Designing an antibody against an archaeal PqqD family chaperone

How does an antibody cover greasy side chains without stranding the charges beside them? That is the problem on this archaeal PqqD family peptide modification chaperone, where helices and loops set isoleucines and leucine among acidic and basic residues. Every structure and binding verdict here comes from computation rather than experiment.

Target sequence: MLFRTGIYFQRPRALGEEHHGGDRVGVLFMVFRKKKAEPSISPERFAKSVPVVNPILKFEEDSNGLITIVVPLSKSSWLGKVVDTPESKKVKLDEIGSKVWKRFDGKTDISAITEWMKKEFMITQREAEISLSLFIRKLMEKRFIALLVPPPKPGTQEALSEIDRLKRELKELEKAYRKKKIDDETYRTLTDRYNRVIADLQKGEPVAEGSRY

Starting antibody Fv: VH: DVQLQESGPSLVKPSQTLSLTCSVTGDSITSDSWSWIRKFPGNRLEYMGYVDYDGEIIYNPSLKSRISITRDTSKNQYYLDLNSVTTEDTATYYCANGFDGYWGQGTLVTVSA VL: DIVLTQSPATLSVTPGNSVSLSCRASQSVLSLLHWYQQKSHESPRLLIKYADQLASGIPSRFSGSGSGTDFTLSINSVETEDFGMYFCQQLGFRSFTFGGGTKLEIK

Computed backbone of the complex, before any changes:
Amino acid sequence: MLFRTGIYFQRPRALGEEHHGGDRVGVLFMVFRKKKAEPSISPERFAKSVPVVNPILKFEEDSNGLITIVVPLSKSSWLGKVVDTPESKKVKLDEIGSKVWKRFDGKTDISAITEWMKKEFMITQREAEISLSLFIRKLMEKRFIALLVPPPKPGTQEALSEIDRLKRELKELEKAYRKKKIDDETYRTLTDRYNRVIADLQKGEPVAEGSRY
Amino acid sequence: DVQLQESGPSLVKPSQTLSLTCSVTGDSITSDSWSWIRKFPGNRLEYMGYVDYDGEIIYNPSLKSRISITRDTSKNQYYLDLNSVTTEDTATYYCANGFDGYWGQGTLVTVSA
Amino acid sequence: DIVLTQSPATLSVTPGNSVSLSCRASQSVLSLLHWYQQKSHESPRLLIKYADQLASGIPSRFSGSGSGTDFTLSINSVETEDFGMYFCQQLGFRSFTFGGGTKLEIK
Repeated sequence: MLFRTGIYFQRPRALGEEHHGGDRVGVLFMVFRKKKAEPSISPERFAKSVPVVNPILKFEEDSNGLITIVVPLSKSSWLGKVVDTPESKKVKLDEIGSKVWKRFDGKTDISAITEWMKKEFMITQREAEISLSLFIRKLMEKRFIALLVPPPKPGTQEALSEIDRLKRELKELEKAYRKKKIDDETYRTLTDRYNRVIADLQKGEPVAEGSRY
Repeated sequence: DVQLQESGPSLVKPSQTLSLTCSVTGDSITSDSWSWIRKFPGNRLEYMGYVDYDGEIIYNPSLKSRISITRDTSKNQYYLDLNSVTTEDTATYYCANGFDGYWGQGTLVTVSA
Repeated sequence: DIVLTQSPATLSVTPGNSVSLSCRASQSVLSLLHWYQQKSHESPRLLIKYADQLASGIPSRFSGSGSGTDFTLSINSVETEDFGMYFCQQLGFRSFTFGGGTKLEIK
């Protein structure tokens, strides 16, 4: 997960948060934990986002092309043995969901997947857009995928709002540091990353609004 | 705040063409999809067709030989023409956006001699 | 053509009890399914969009669930104002269709 590209998993705290990159995951988890309200992604940024499958998942494909998602379950060593707890949870996708799941290659954006769905399923543009967004939302709620979101264009209102959000998060980061909830190295690393993202959002071709930040 | 308003005749004679207009305010008809739906006496609902925001038009196959849906982006209106009507076409006609479930108030069209 | 089969055709209930209404599609419609309430002489009122999203202004006693082919509308603690017709609508595959409806009536 790359901070400067807008990649994030929303609230992946319960599953594998410390297994897959403590610095990157720790930063995002701390920031997202304090608020219930999540920022929305503009339709343009959503269309250019790339779905990424959660790397802890495995999947099986049957002879008909149907996908079963295999979610590893955490076991306590003593409890798992005593109560015969299953090692994994399986979620089966239907025919359409299975075909769409195979398009999540970590390289193809939502707009390209939408265009493929129009041809594959003989549906309209709007139908493909809505259907894919609903499927993606459900998969994100289950932590099965995340979106690799492109940054907003510098100088836009969306970029200004993101800068304001990041500045508020920097203030919360400083409060957590003063309360000794994070160490010196983590604080410096996160502060540097946030300031770099803010600087990147302030540069590039200016738009009439917000050009003097 | 999208609003849809149907307009057209309330009485049409058999064999004539039923023509209705939907006026859309609060959004451009080129940024969403728009449909025609009718409710028969006895409360059966029938989807008639829609126009997508890129101009693609889809008809209910049962009506395809008699139906035409068109739009005028400069007036922000879209239209229904249903040819060769019979008394079986008596219904309340609604315009609606295609996917978000907002409907106009409906207009009752009676087909009678 | 995608057929939506609603069951039961009529459901009699005493106010205060809870009910579930079924809509089954002849093929998968993913989650592209709306639920409507219709009372006599009124426009259909959107209750649930996209299988499980409560529409604006709709009381929380209404809920939707399901995906693919099997969908359910649930009404917790039915009120006297809830009696009327209920329709499902599928929104996909270039062929938008409605179910035949379920009449909810006082027992």

Numbering runs sequentially along each chain. Antibody residues are marked heavy-chain or light-chain, and unmarked ones belong to the target. At the start, the heavy chain meets the stretch from T124 to I130, while the light chain reaches around it from D94 and I96 to K138. Each design is built on and compared with the best so far, called the parent.

Q: Is heavy-chain Y50→K, in CDR-H2, predicted to bind worse than the parent?

A: Yes, it is worse. The tyrosine rests against T124 in a target loop, whereas the lysine design cannot be placed reliably. This parent may depend on the ring's support, so tyrosine stays.

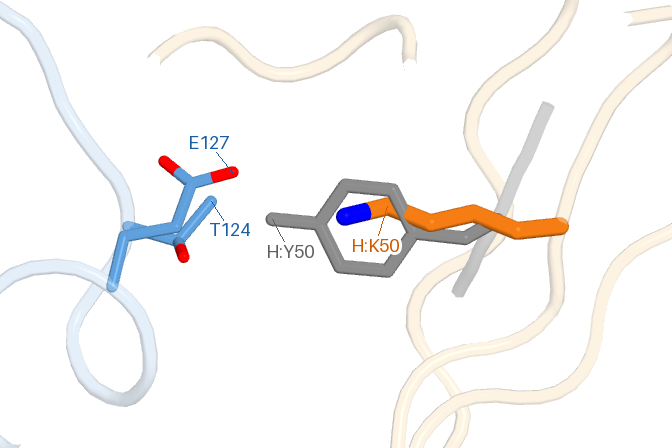
Heavy-chain Y50→K near T124 and E127, with the old side chain gray, the new one orange and target residues blue. These views use one predicted model apiece and draw its polar contacts as dashes; the text follows the consensus of the predictions, so the two can differ.

Q: Evaluate the predicted effect of heavy-chain Y53→R, in CDR-H2, on affinity.

A: There is no discernible effect. Tyrosine lies against Q125 and R126 and hydrogen-bonds to E129. Arginine forms a salt bridge with E129 but brings its positive charge close to R126, so gain and cost may cancel. The parent stands.

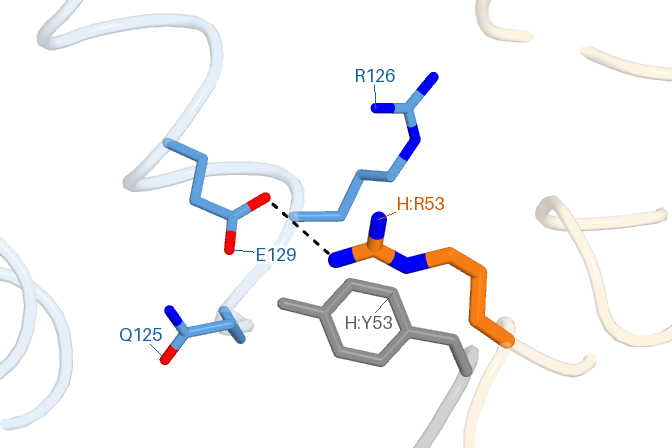
Heavy-chain Y53→R with Q125, R126 and E129.

Q: Classify heavy-chain D52→S, in CDR-H2, as enhancing, reducing or neutral for predicted affinity.

A: Strongly reducing. Aspartate hydrogen-bonds to T124, and with serine the binding arrangement becomes uncertain. A shorter, uncharged side chain may be a poor substitute for the carboxylate. Aspartate is retained.

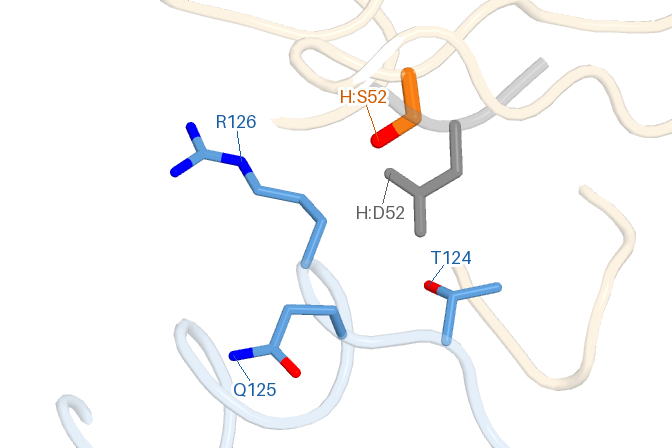
Heavy-chain D52→S with T124, Q125 and R126.

Q: Could light-chain G92→M, in CDR-L3, give a tighter modelled hold?

A: Yes, a much tighter one. Glycine only grazes E127, but methionine reaches I123, and light-chain R94 gains contact with T124. A flexible, nonpolar side chain probably fills space that glycine leaves empty. This design becomes the parent.

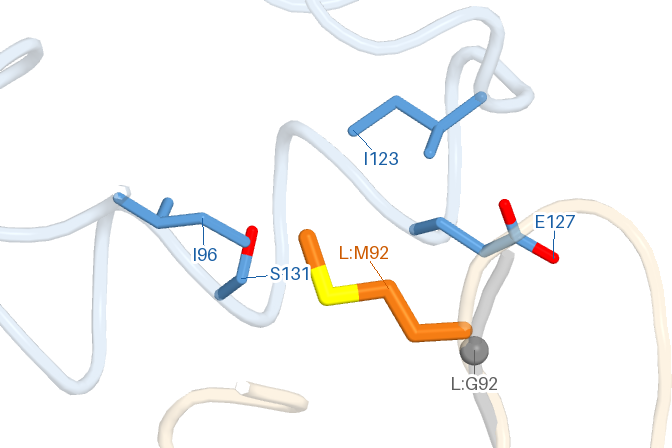
Light-chain G92→M among I96, I123, E127 and S131.

Q: Is heavy-chain D52→F with light-chain R94→I, in CDR-L3, predicted to bind worse than the parent?

A: Yes, far worse. In this parent the aspartate only skims T124, Q125 and R126, while the arginine lies along M122, I123 and T124 and hydrogen-bonds to E127 through backbone. The design has no dependable placement. Both swaps trade charge for hydrophobic bulk, but their effects cannot be separated, and neither is kept.

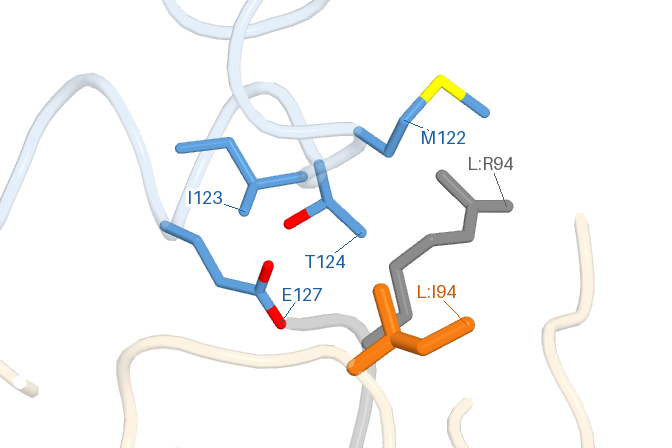
Light-chain R94→I, laid onto the earlier design's pose, with M122, I123, T124 and E127.

Q: Evaluate the predicted effect of light-chain F93→M, in CDR-L3, on affinity.

A: Affinity falls sharply. Both side chains touch I123, but the backbone hydrogen bond to E127 disappears. The rigid ring may seat the loop in a way that methionine cannot, so phenylalanine stays.

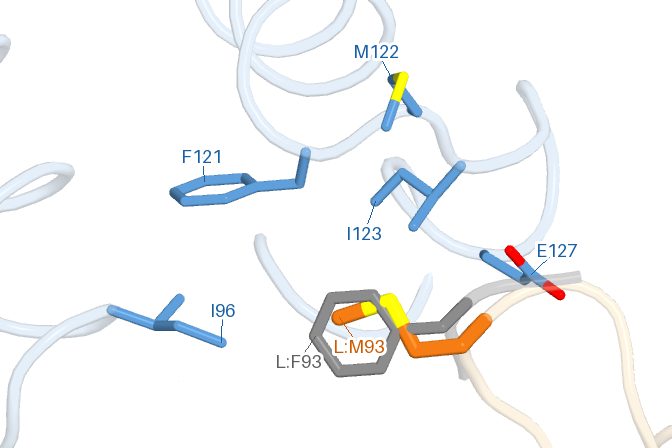
Light-chain F93→M with I96, F121, M122, I123 and E127.

Q: Classify heavy-chain Y53→R on the present parent as enhancing, reducing or neutral for predicted affinity.

A: Enhancing. As before, tyrosine's contacts with Q125, R126 and E129 give way to an E129 salt bridge and a like charge near R126. These contacts do not explain the different outcome, though the parent now carries light-chain M92. The arginine is carried forward.

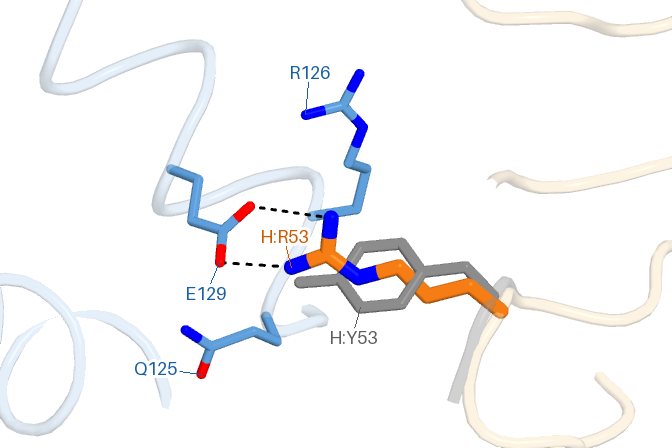
Heavy-chain Y53→R beside Q125, R126 and E129.

Q: Could light-chain L30→Q, in CDR-L1, together with light-chain M92→G tighten the modelled hold?

A: No, it is far looser. The swaps remove nonpolar side chains that touch I96 and I123 respectively, and no trustworthy arrangement emerges. Losing methionine is the likelier cause, given its earlier benefit, but the pair cannot prove that. The parent is unchanged.

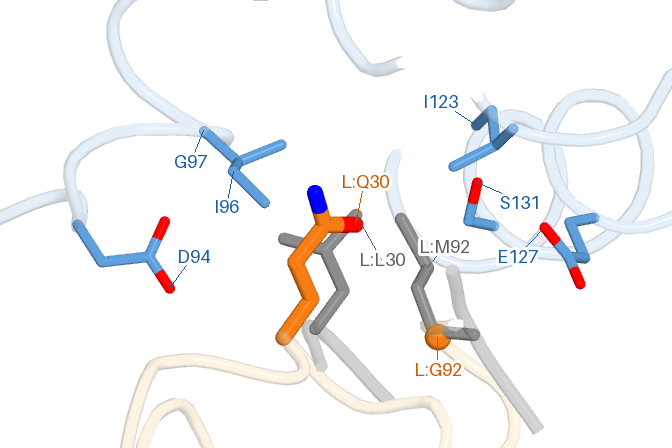
Light-chain L30→Q and M92→G, laid onto the earlier design's pose, with D94, I96, G97, I123, E127 and S131.

Q: Is light-chain L32→M, in CDR-L1, with light-chain F96→H, in CDR-L3, predicted to bind worse than the parent?

A: No, it is better. Methionine keeps leucine's contacts with I130 and S131 but leaves E127. Histidine hydrogen-bonds to E127, where phenylalanine has no lasting target contact. A polar partner for this glutamate plausibly helps, although neither swap is tested alone.

The surroundings shift too. Heavy-chain Y50 moves its hydrogen bond from E127 to T124, heavy-chain I58 meets T124, and heavy-chain R53 settles against R126. Heavy-chain D32 loses its R126 salt bridge, and light-chain M92 leaves I123. Both swaps enter the parent.

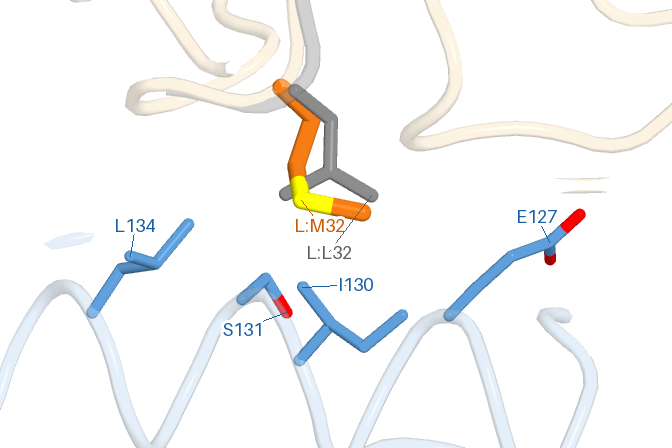
Light-chain L32→M with E127, I130, S131 and L134.

Q: Evaluate the predicted effect of light-chain L30→Q alone on affinity.

A: Little changes. Glutamine preserves leucine's contact with I96 and adds a hydrogen bond to D94. Light-chain R94 gains one to the M122 backbone, while light-chain S28 slips off I96. This tolerance, though on a newer parent, further implicates light-chain M92→G in the earlier loss. Leucine stays.

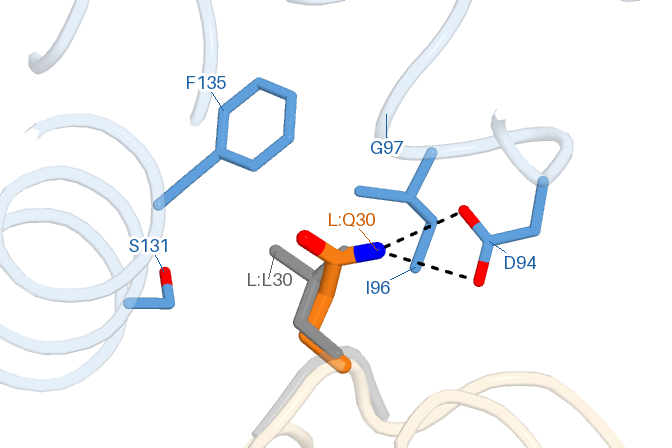
Light-chain L30→Q with D94, I96, G97, S131 and F135.

Q: Classify light-chain S28→R, in CDR-L1, with light-chain F93→G as enhancing, reducing or neutral for predicted affinity.

A: Strongly reducing. In the parent, serine hydrogen-bonds to D94 and touches I96, and phenylalanine covers I96 and I123. The design cannot be positioned with confidence. Losing the ring could suffice, as the methionine swap suggests, but arginine may contribute. Both are dropped.

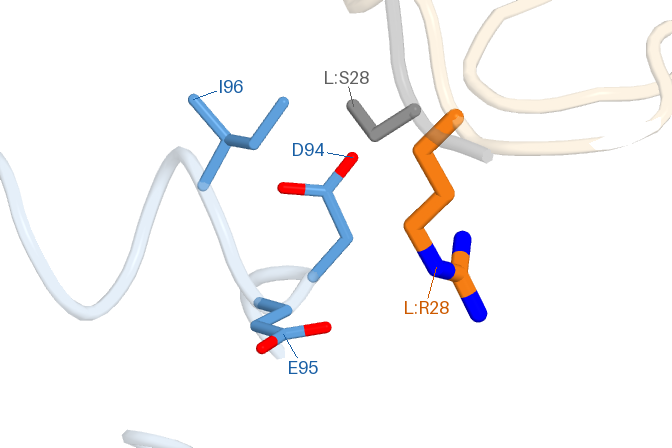
Light-chain S28→R with D94, E95 and I96.

Q: Could heavy-chain R53→Q with light-chain Y50→M, in CDR-L2, tighten the modelled hold?

A: No, it stays similar. Glutamine removes the like charge near R126 but also most of the contact with it. Methionine keeps tyrosine's contact with L134 and gives up I130. Relief of repulsion may offset the lost packing, or both swaps may matter little. The parent stands.

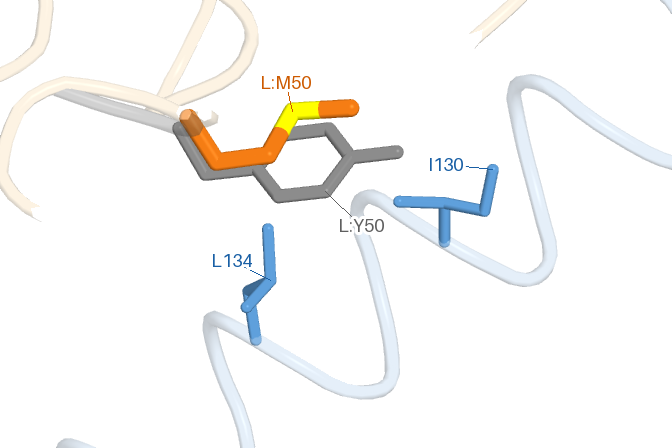
Light-chain Y50→M with I130 and L134.

Q: Is heavy-chain Y50→K predicted to bind worse than the present parent?

A: No, it is equivalent. Tyrosine's hydrogen bond to T124 gives way to a salt bridge with E127, and light-chain R94 gains contact with M122 and I123. The intervening swaps may steady the interface enough to accept a lysine that the starting design tolerates poorly. Tyrosine remains.

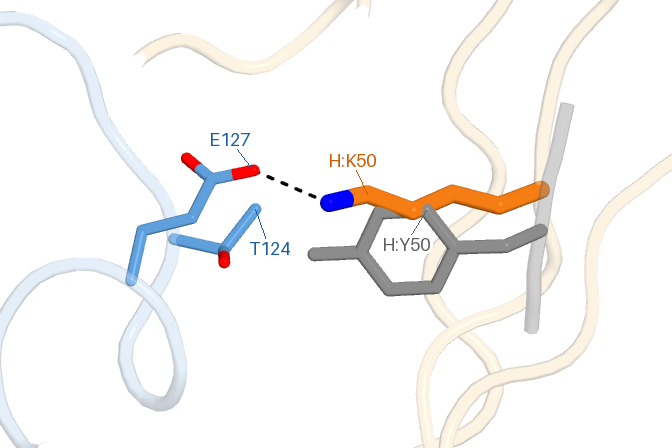
Heavy-chain Y50→K with T124 and E127.

Q: Evaluate the predicted effect of light-chain S95→T, in CDR-L3, on affinity.

A: No effect is discernible. Neither residue keeps contact with the target, so the extra methyl group probably has little to offer. Elsewhere, light-chain S31 gains a hydrogen bond to K138 and light-chain R94 one to the M122 backbone, while light-chain M92 leaves I96. Serine is kept.

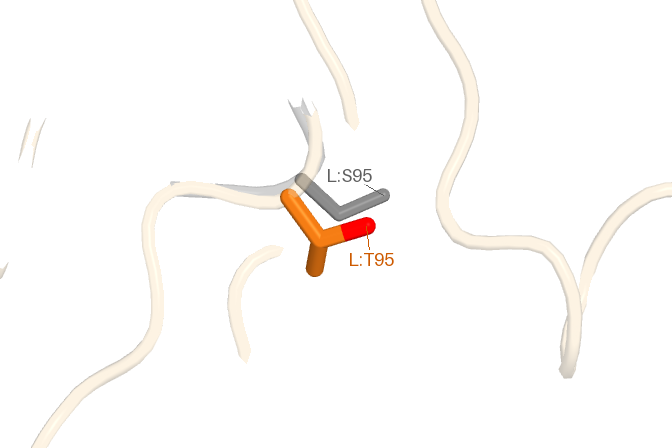
Light-chain S95→T, with no target residue close enough to be drawn.

Q: Classify heavy-chain D32→I, in CDR-H1, with light-chain Y50→F as enhancing, reducing or neutral for predicted affinity.

A: Neutral. The aspartate now only brushes R126, and isoleucine makes no persistent contact. Phenylalanine covers I130 and L134 as tyrosine does, suggesting that the hydroxyl is dispensable. Neither swap is adopted.

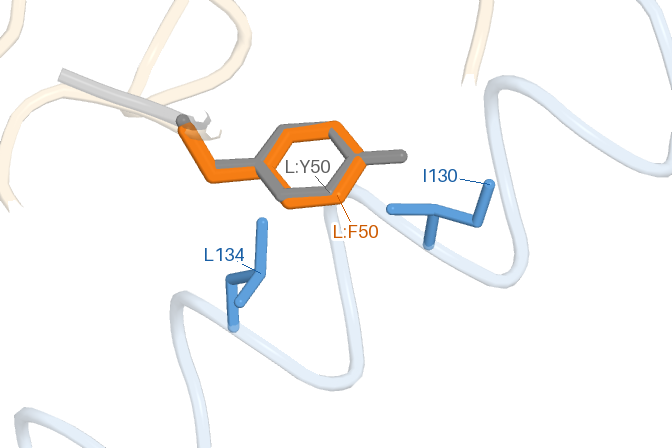
Light-chain Y50→F with I130 and L134.

Q: Could light-chain Q53→I, in CDR-L2, with light-chain M92→K tighten the modelled hold?

A: No, it is far looser. Isoleucine loses glutamine's faint contact with L134. Methionine sits against I96 and S131, whereas lysine makes only glancing contact with those and with M117, F121, I123 and E127. Heavy-chain R53 also comes off R126. A charge in this largely nonpolar pocket is the likelier cause, though it is not isolated. The parent is retained.

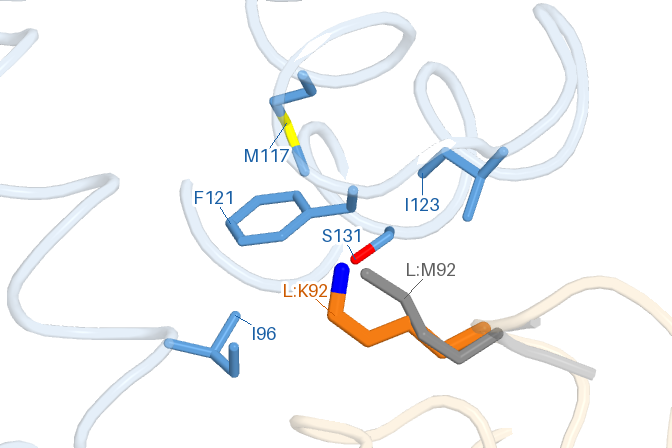
Light-chain M92→K among I96, M117, F121, I123 and S131.

The best design overall carries heavy-chain Y53→R and light-chain L32→M, G92→M and F96→H. It is predicted to bind far better than the start, with a confidently modelled interface.

Final sequence: VH: DVQLQESGPSLVKPSQTLSLTCSVTGDSITSDSWSWIRKFPGNRLEYMGYVDRDGEIIYNPSLKSRISITRDTSKNQYYLDLNSVTTEDTATYYCANGFDGYWGQGTLVTVSA VL: DIVLTQSPATLSVTPGNSVSLSCRASQSVLSMLHWYQQKSHESPRLLIKYADQLASGIPSRFSGSGSGTDFTLSINSVETEDFGMYFCQQLMFRSHTFGGGTKLEIK

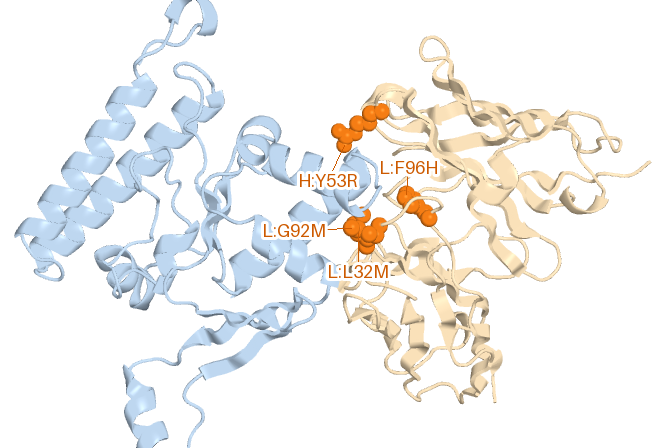
The final complex, with the target pale blue, the antibody pale orange and side chains that differ from the start as orange spheres.

The predictions favor nonpolar cover over I96 and I123, supplied by methionine at light-chain 92 and phenylalanine at light-chain 93. Light-chain L30 assists at I96, though glutamine also serves. The helical face bearing I130 takes hydrophobic side chains too: heavy-chain F99, light-chain M32 and light-chain Y50, where phenylalanine or methionine appears acceptable.

Around these patches, the modelled interface pairs polar groups: light-chain H96 with E127, light-chain S28 with D94, light-chain D52 with K138, and heavy-chain Y50 with T124. Arginine at heavy-chain 53 helps in one parent but does not seem essential.

The predictions argue against glycine or, less certainly, lysine at light-chain 92, against removing the ring at light-chain 93, and against replacing heavy-chain D52. Light-chain S28 and R94 are safest left alone, although each is changed only in a pair. An added hydrogen bond or salt bridge is no guarantee of better predicted binding, and a swap's value can change with its parent.